The target is a cyclophilin-like domain-containing protein from Vibrio.

Target sequence: MKIQFVFDDSTVTATLNDSPSARDFVAILPLTLELEDYASTEKIAYLPSTLTKEGAPTGVSSTAGDISYYAPWGNLVVFYKNFGYAAGLINLGKIDGDLSRFTSSGSMKVTIEVVE

Starting nanobody (VHH), numbered sequentially: DVQLVESGGGLVQPGGSLRLSCAASGFTFRFSVFGWFRQAPGKEREFIGAIMSGGGNTYYADSEQGRFTISRDNSKNTLYLQMNSLRPEDTAVYYCAKAKHWMFFDGNEDDYEYWGQGTLVTVSS

The predicted pose of the binder on its target:
């Protein structure tokens, strides 16, 4: 499954895995979110809906480019640096290619949608 | 400066209730994780639970028996611990703390960077 992050000046594509959680995420698209920077490591935003944990491992390790859902708080996270293992973290997929659009400080508004 | 100040402790009878407050200042509240801990005399500090301030989602220690509820009021930058059906073994100093990262909520004290001074709760007939 392929999605895109549409910013005011550019579009970045990502590829989602075939997990139940990723399918749940696709089912609530399109979304407009304000991604906040956290610790110069990741961009985060709350989702309007809870995604399923069906079939998800207890946790995963994260690397730069990973798109994940954090079940305990119900938020989407896009890592642009390596983070490591966290229980409750569910990988949904990965940003395709260049992460530079995600590395700026501060918040960014994005529309997330399925690629036609 | 980051500050956390607990209040609301005191003497209460077994079966009673108390609501503790933690006033927080000096940081942006939206993606902050706060934990409640307690330390009974002669025991190690014990994790009660945590809350993500912006979303309001809570997480409680596995040993929690449903008597305590964590909440927040973001307009006042304040966290609460509502304690019901109190027992003498709940006698402790109660602390609030702010986690180093929003994923650190499981009661490891080393994952918390700012701590209040504590408020004493005594449950005694």
């Amino acid at each position: 499954m392929k999605i895109q992050f549409v910013f005011d000046d550019s579009t970045v594509t990502a590829t989602l895995n075939d997990s139940p959680s990723a399918r749940d995420f696709v089912a609530i698209l399109p979304l407009t979110l304000e991604l906040e920077d956290y610790a110069s490591t990741e961009k985060i935003a709350y989702l309007p809906s809870t995604l399923t944990k069906e079939g998800a491992p207890t946790g995963v390790s994260s690397t730069a480019g990973d798109i994940s859902y954090y079940a305990p708080w119900g938020n989407l996270v896009v890592f642009y640096k390596n983070f490591g293992y966290a229980a409750g973290l569910i990988n949904l997929g990965k940003i395709d290619g260049d992460l530079s659009r995600f590395t700026s400080s501060g918040s960014m508004k994005v529309t997330i949608e399925v690629v036609e | 400066d980051v500050q956390l100040v607990e209040s609301g402790g005191g003497l209460v009878q077994p079966g009673g209730s108390l609501r503790l407050s933690c006033a927080a200042s000096g940081f942006t509240f939206r993606f902050s994780v706060f934990g409640w801990f307690r330390q009974a005399p002669g025991k190690e500090r014990e994790f009660i639970g945590a809350i993500m301030s912006g979303g309001g989602n809570t997480y409680y220690a596995d040993s929690e028996q449903g008597r305590f509820t964590i909440s927040r009021d973001n307009s006042k930058n304040t966290l609460y611990l509502q304690m019901n059906s109190l027992r003498p073994e709940d006698t402790a100093v109660y602390y609030c703390a702010k986690a180093k990262h929003w994923m650190f909520f499981d009661g490891n004290e080393d994952d918390y960077e700012y701590w209040g001074q504590g408020t004493l709760v005594t449950v005694s007939s």

All structures and binding outcomes here are computer predictions, not measurements.

F104R, in CDR3 of the starting nanobody, is predicted to be advantageous. The starting sequence cannot be placed reliably on the target, so there are no Phe104 contacts to compare. In the new complex, binder Arg104 lies against target Phe83 and hydrogen bonds to the backbone of target Tyr85. Arginine may suit this spot because its aliphatic stem can cover a ring while its tip donates hydrogen bonds, which phenylalanine's side chain cannot do. This design becomes the baseline, on which further mutations are made.

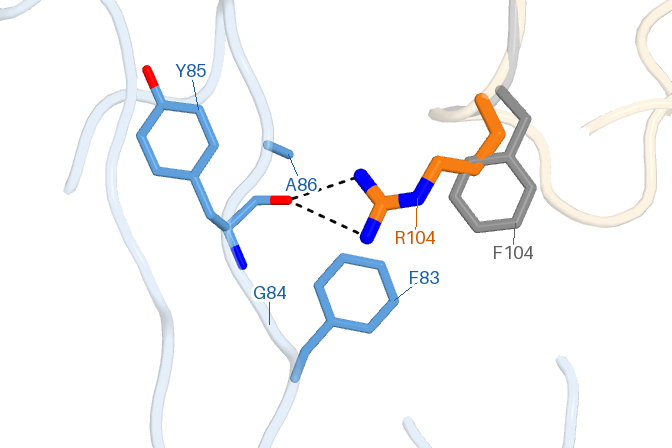
F104R beside target Phe83, Gly84, Tyr85 and Ala86, with the old side chain in gray, the new one in orange and target residues in blue. In every panel, a dashed line is a polar contact in that particular model; a bond that most other predictions lack is treated as absent in the text.

M52D, in CDR2, is expected to reduce affinity sharply. Binder Met52 rests against target Tyr46 and Trp73, whereas the aspartate design has no dependable binding mode. A likely reason is the cost of stripping water from a carboxylate to set it between aromatic rings. The baseline keeps Met52.

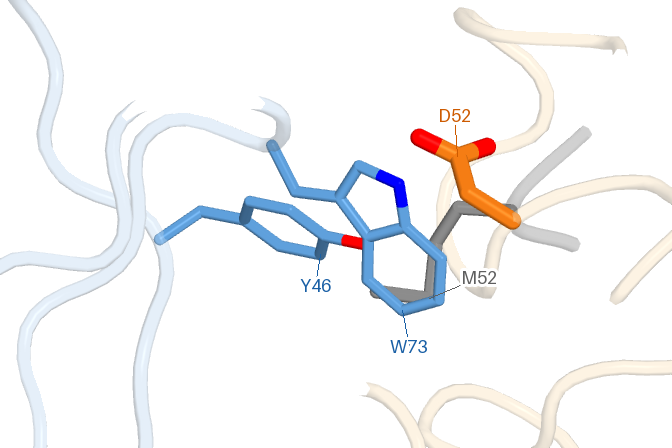
M52D with target Tyr46 and Trp73.

With Y59L+M103L, computed binding goes up. In CDR2, Tyr59 touches target Trp73, and Leu59 reaches Pro72 as well. In CDR3, Leu103 keeps methionine's contacts with target Tyr70, Phe83, Ala86 and Leu89, but gives up Phe79 and a hydrogen bond from its own backbone to Tyr70. Elsewhere, the backbone of binder Arg30 bonds to target Tyr46, binder Phe31 meets Tyr38, and binder Asn57 forms a backbone-to-backbone bond with Pro72, which binder Phe105 no longer touches. Both leucines face largely nonpolar surfaces, but this design alone cannot divide the credit between them. Both are carried forward.

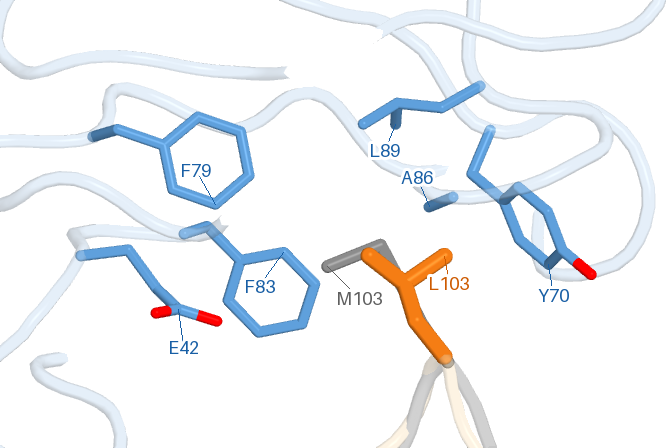
M103L among target Tyr70, Phe79, Phe83, Ala86 and Leu89.

The predicted effect of H101T, in CDR3, is strongly negative. Binder His101 sits against target Tyr38 and Phe83 and hydrogen bonds to Glu42. With threonine, the placement of the nanobody becomes uncertain. Histidine offers a flat ring and a polar nitrogen together, and threonine is probably too short to replace either. His101 stays.

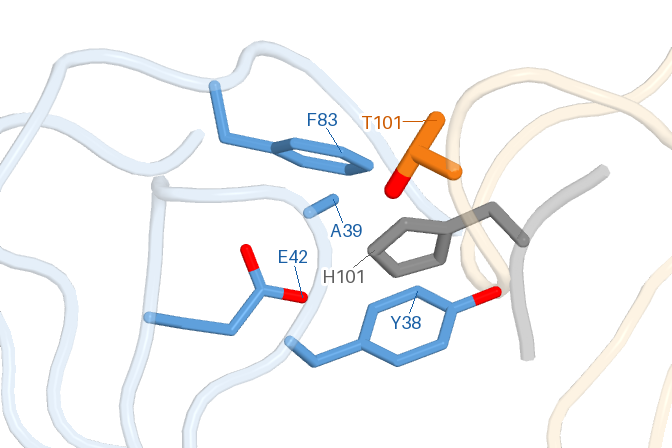
H101T near target Tyr38, Ala39, Glu42 and Phe83.

G55R, in CDR2, is expected to enhance affinity. Binder Gly55 only grazes target Tyr46 and Trp73. Arg55 lies along Tyr46, bonds to it through its own backbone, and hydrogen bonds to the backbone of target Leu47, Trp73 and Gly74. Binder Phe31 also gains contact with target Asn75, while binder Asn57 settles against Trp73 and now uses its side chain to bond to the Pro72 backbone. The long arginine appears to reach polar groups that glycine leaves unused, and it joins the baseline.

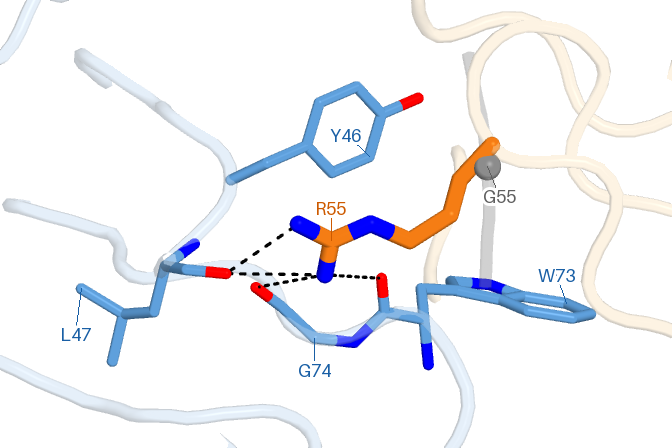
G55R with target Tyr46, Leu47, Trp73 and Gly74.

M52D, made this time on the baseline containing Arg55, is predicted to be severely damaging. Methionine's contacts with target Tyr46 and Trp73 again give way to a complex that cannot be modelled with confidence. The added hydrogen bonds nearby do not seem to make a negative charge acceptable here, and the mutation is dropped.

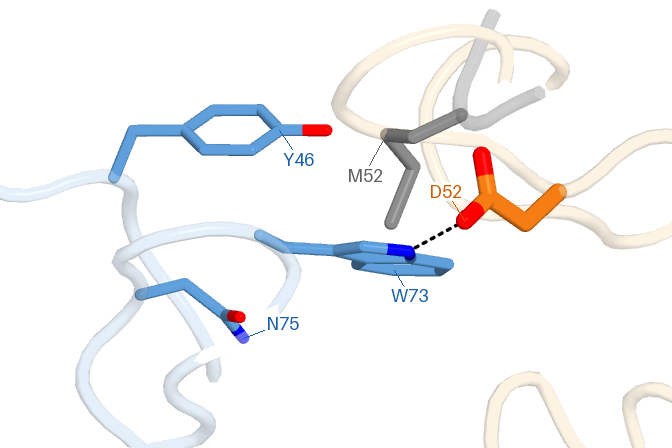
M52D beside target Tyr46, Trp73 and Asn75.

L103M restores the original CDR3 residue, and computed binding goes down steeply. Met103 regains target Phe79 and the bond from its backbone to Tyr70, but loses Ala86. In CDR2, binder Leu59 comes away from target Pro72 and Trp73, and the Arg55 backbone loses its bond to Tyr46. This single mutation supports leucine at 103, at least in the present background, perhaps because its compact shape lets both loops seat together. Leu103 is retained.

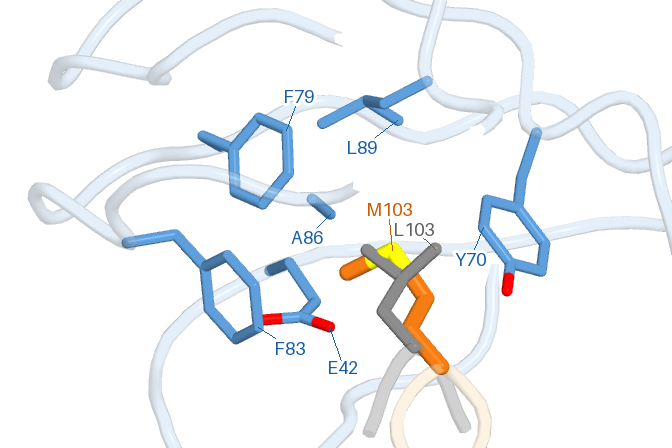
L103M among target Tyr70, Phe79, Phe83, Ala86 and Leu89.

For N57V+H101I, the predicted effect is strongly negative. In the baseline, Asn57 bonds to the backbone of target Pro72 and touches Trp73, while His101 contacts target Tyr38 and Phe83 and bonds to Glu42. Neither replacement side chain can hydrogen bond, and no reliable complex emerges. The H101T result suggests that losing histidine could be enough, so the effect of Val57 remains unknown. Neither mutation is kept.

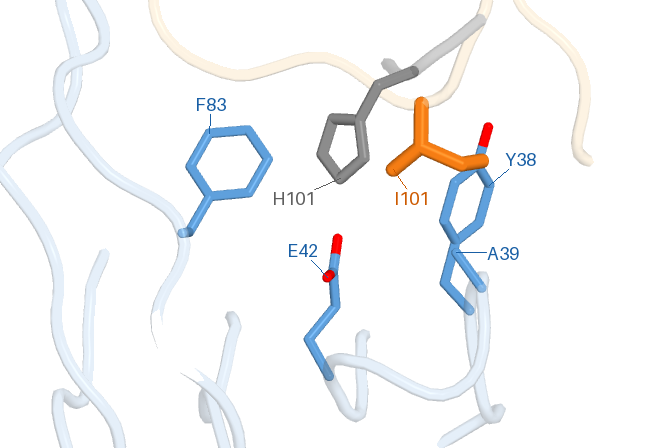
H101I, with the variant laid onto the earlier design's pose, near target Tyr38, Ala39, Glu42 and Phe83.

R30G+V33T, both in CDR1, is expected to reduce affinity greatly. Binder Arg30 forms a salt bridge with target Glu36, leans on Tyr46 and bonds to it through its backbone, while binder Val33 touches Trp73. The mutated nanobody finds no convincing position. Glycine removes the charge and may loosen the loop, and threonine puts a hydroxyl at a nonpolar contact. Either or both could be responsible, and the baseline is unchanged.

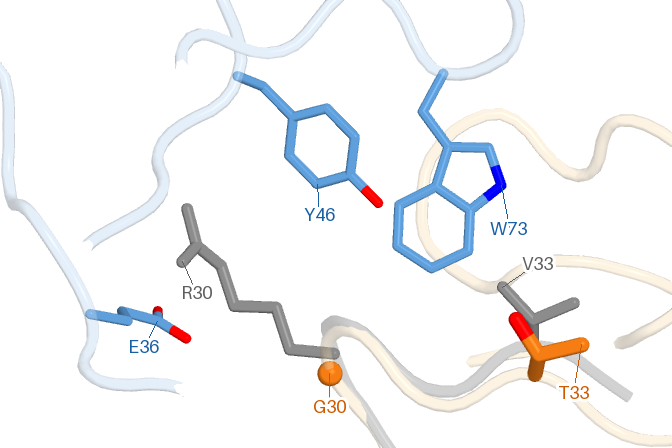
R30G+V33T with target Glu36, Tyr46 and Trp73.

G54K, in CDR2, is predicted to be highly damaging. Binder Gly54 hardly reaches target Tyr46, and Lys54 does rest against that ring. However, the neighboring Arg55 loses its backbone bond to Tyr46, and binder Phe31 loses target Asn75. A side chain here may disturb a loop shape that glycine allows, costing more than the new contact returns. Gly54 stays.

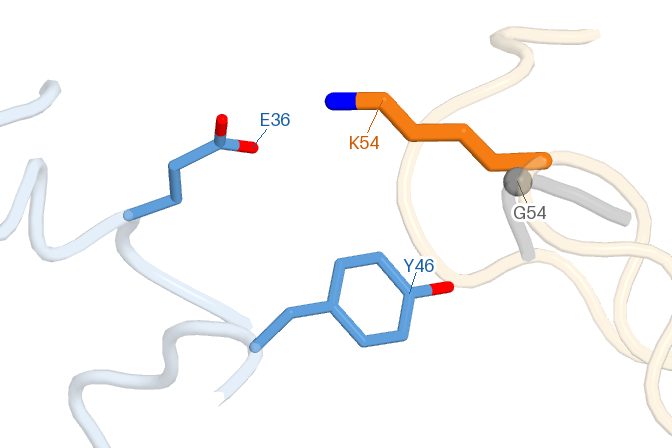
G54K near target Glu36 and Tyr46.

K98S, at the base of CDR3, is predicted to be tolerated, with computed binding about the same. Neither lysine nor serine makes a lasting contact with the target. The backbone of binder Trp102 gains a hydrogen bond to target Tyr38, but this brings no clear benefit, and the baseline keeps Lys98.

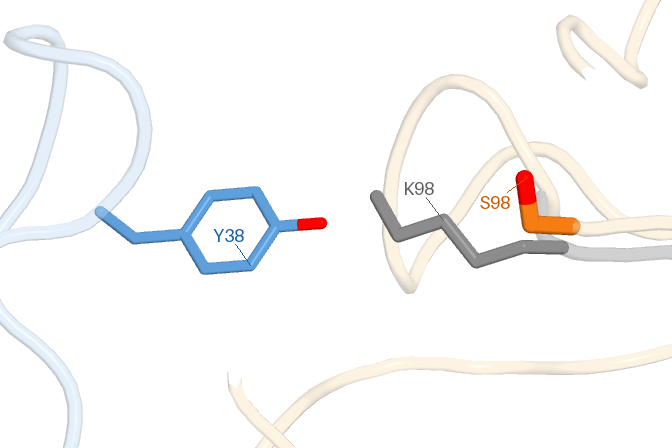
K98S shown with target Tyr38.

With M52N, computed binding goes down sharply. Where binder Met52 lies against target Tyr46 and Trp73, asparagine leaves the binding mode unresolved. Since asparagine is neutral, charge is unlikely to be the whole explanation for the aspartate results, and this position seems to prefer a nonpolar side chain. The mutation is not adopted.

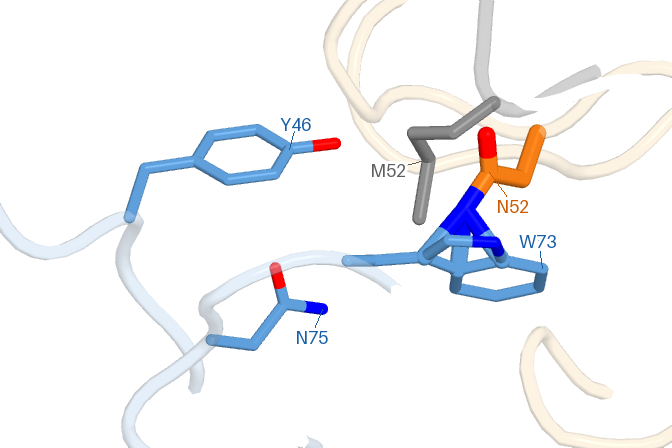
M52N beside target Tyr46, Trp73 and Asn75.

W102S, in CDR3, has a strongly negative predicted effect. Binder Trp102 nestles among target Tyr38, Ile44, Tyr70, Trp73, Asn75 and Val77, with its ring nitrogen bonded to Glu42 and its backbone to Trp73. The serine design cannot be positioned reliably. Tryptophan probably acts as a central anchor, filling a space far too large for serine, and it remains in the baseline.

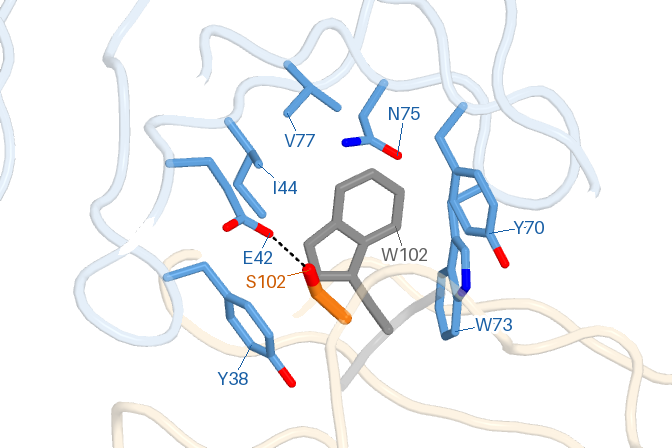
W102S among target Tyr38, Glu42, Ile44, Tyr70, Trp73, Asn75 and Val77.

F29S, in CDR1, is predicted to be advantageous. Binder Phe29 has no consistent partner on the target, whereas Ser29 hydrogen bonds to target Glu36. A small hydroxyl plausibly suits this acidic spot better than a bulky ring, and the gain comes even though binder Phe31 loses contact with target Asn75. Ser29 is carried forward.

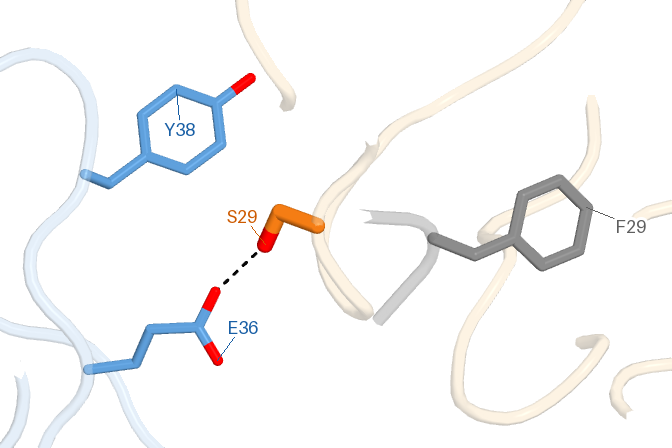
F29S, with the old binder laid onto the new pose, near target Glu36 and Tyr38.

M52V is expected to enhance affinity. Binder Met52 touches target Tyr46 and Trp73, and the shorter valine keeps only Trp73. Meanwhile, the backbone of binder Arg30 gains a bond to target Glu36, and binder Phe31 trades Glu36 for Asn75. Binder His101 no longer presses against Glu42, though their hydrogen bond remains. Valine keeps the position nonpolar, and its smaller size may let CDR1 settle more favorably. This design becomes the baseline.

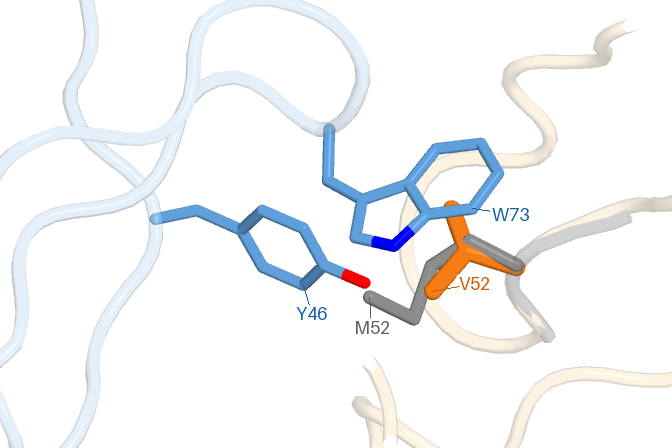
M52V with target Tyr46 and Trp73.

Under F31M+W102S, computed binding goes down by a wide margin. Met31 keeps phenylalanine's contacts with target Ile44, Tyr46 and Asn75 but loses Tyr38 and Ala45. Ser102 preserves the bonds from its backbone to target Tyr38 and Trp73, yet of tryptophan's broad packing only Tyr38 remains, and the Glu42 bond is gone. Binder Leu103 also shifts from target Ala86 toward Phe79, and the Arg30 backbone releases Glu36. Given the earlier W102S result, the missing tryptophan is the likely main cause, and Met31 cannot be judged separately. Both mutations are discarded.

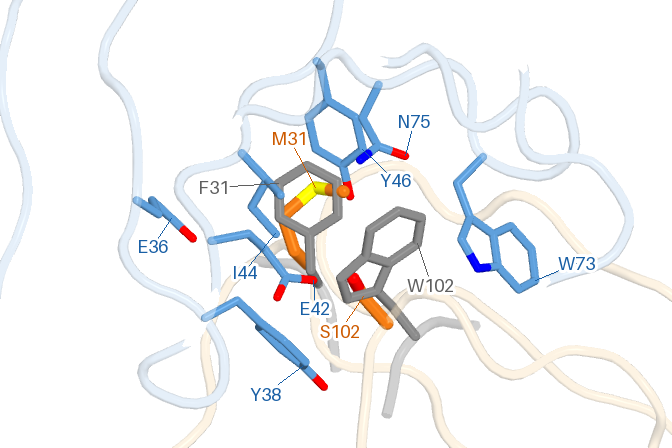
F31M+W102S with target Tyr38, Glu42, Ile44, Tyr46, Trp73 and Asn75.

The predicted effect of V52N is negative. Binder Val52 touches only target Trp73, while Asn52 also contacts Tyr46 and hydrogen bonds to it. Some packing is gained elsewhere, including binder Arg30 against Tyr46, but CDR1 loses hydrogen bonds: Ser29 to target Glu36, Arg30 to the Glu34 backbone, and the Arg30 backbone to Glu36. Asparagine can be accommodated in this background, though apparently at the expense of the neighboring loop. Val52 stays.

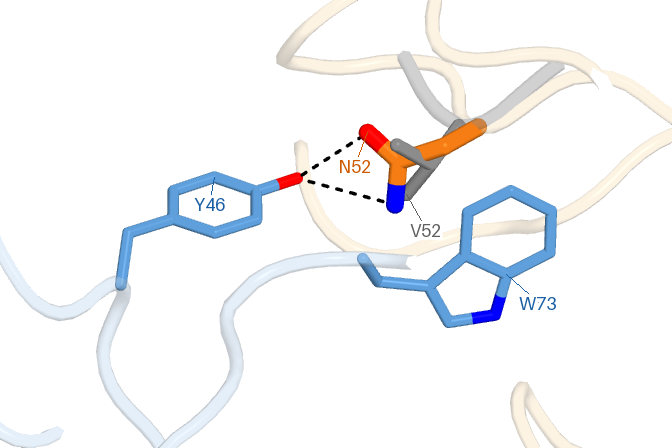
V52N with target Tyr46 and Trp73.

G54S is expected to reduce affinity. Binder Ser54 rests on target Tyr46, which glycine only brushes, and no other contact changes, so the contacts do not explain the result. Taken with G54K, it suggests that this CDR2 turn benefits from glycine's backbone freedom. The baseline keeps Gly54.

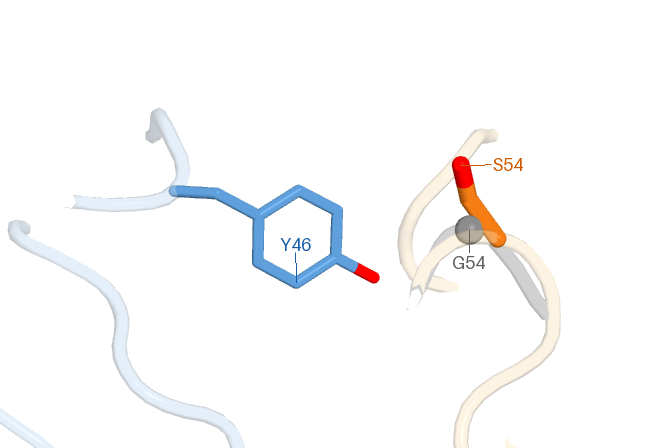
G54S beside target Tyr46.

The best design overall is F29S+M52V+G55R+Y59L+M103L+F104R. Its predicted binding is far better than that of the starting nanobody, and its interface is modelled with confidence.

Final sequence: DVQLVESGGGLVQPGGSLRLSCAASGFTSRFSVFGWFRQAPGKEREFIGAIVSGRGNTLYADSEQGRFTISRDNSKNTLYLQMNSLRPEDTAVYYCAKAKHWLRFDGNEDDYEYWGQGTLVTVSS

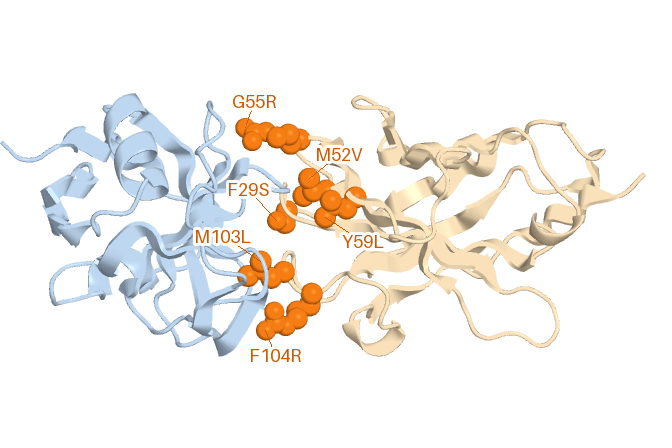
The whole final complex, with the target in pale blue, the binder in pale orange and side chains that differ from the start as orange spheres.

The predictions favor a binder that covers this target's aromatic surface with well-fitted nonpolar side chains and hydrogen bonds to the nearby glutamates and backbone. CDR3 supplies the core. It calls for a large ring at Trp102 and a polar ring at His101, both bonded to target Glu42. Leucine is preferred to methionine at 103, against target Tyr70, Phe83, Ala86 and Leu89, and arginine to phenylalanine at 104, where it reaches the backbone of target Tyr85.

Around target Trp73, the favored design places the nonpolar Val33, Val52, Leu59 and Phe105, with Asn57 bonded to the backbone of target Pro72. Binder position 55 benefits from a long hydrogen bond donor, arginine, that lies along target Tyr46 and reaches the surrounding backbone. In CDR1, the hydroxyl of Ser29 and the positive charge of Arg30 meet target Glu36, while Phe31 covers target Tyr38, Ile44 and Tyr46. The roles of binder positions 30, 31, 33, 57, 59 and 105 are less certain, since they rest on contacts or paired mutations alone.

The predictions argue against aspartate or asparagine at binder position 52, replacing Gly54 with lysine or serine, and removing the rings at 101 or 102. They also caution against judging a mutation by its own new contacts, since several that add one nearby lose others across the interface and lower computed binding.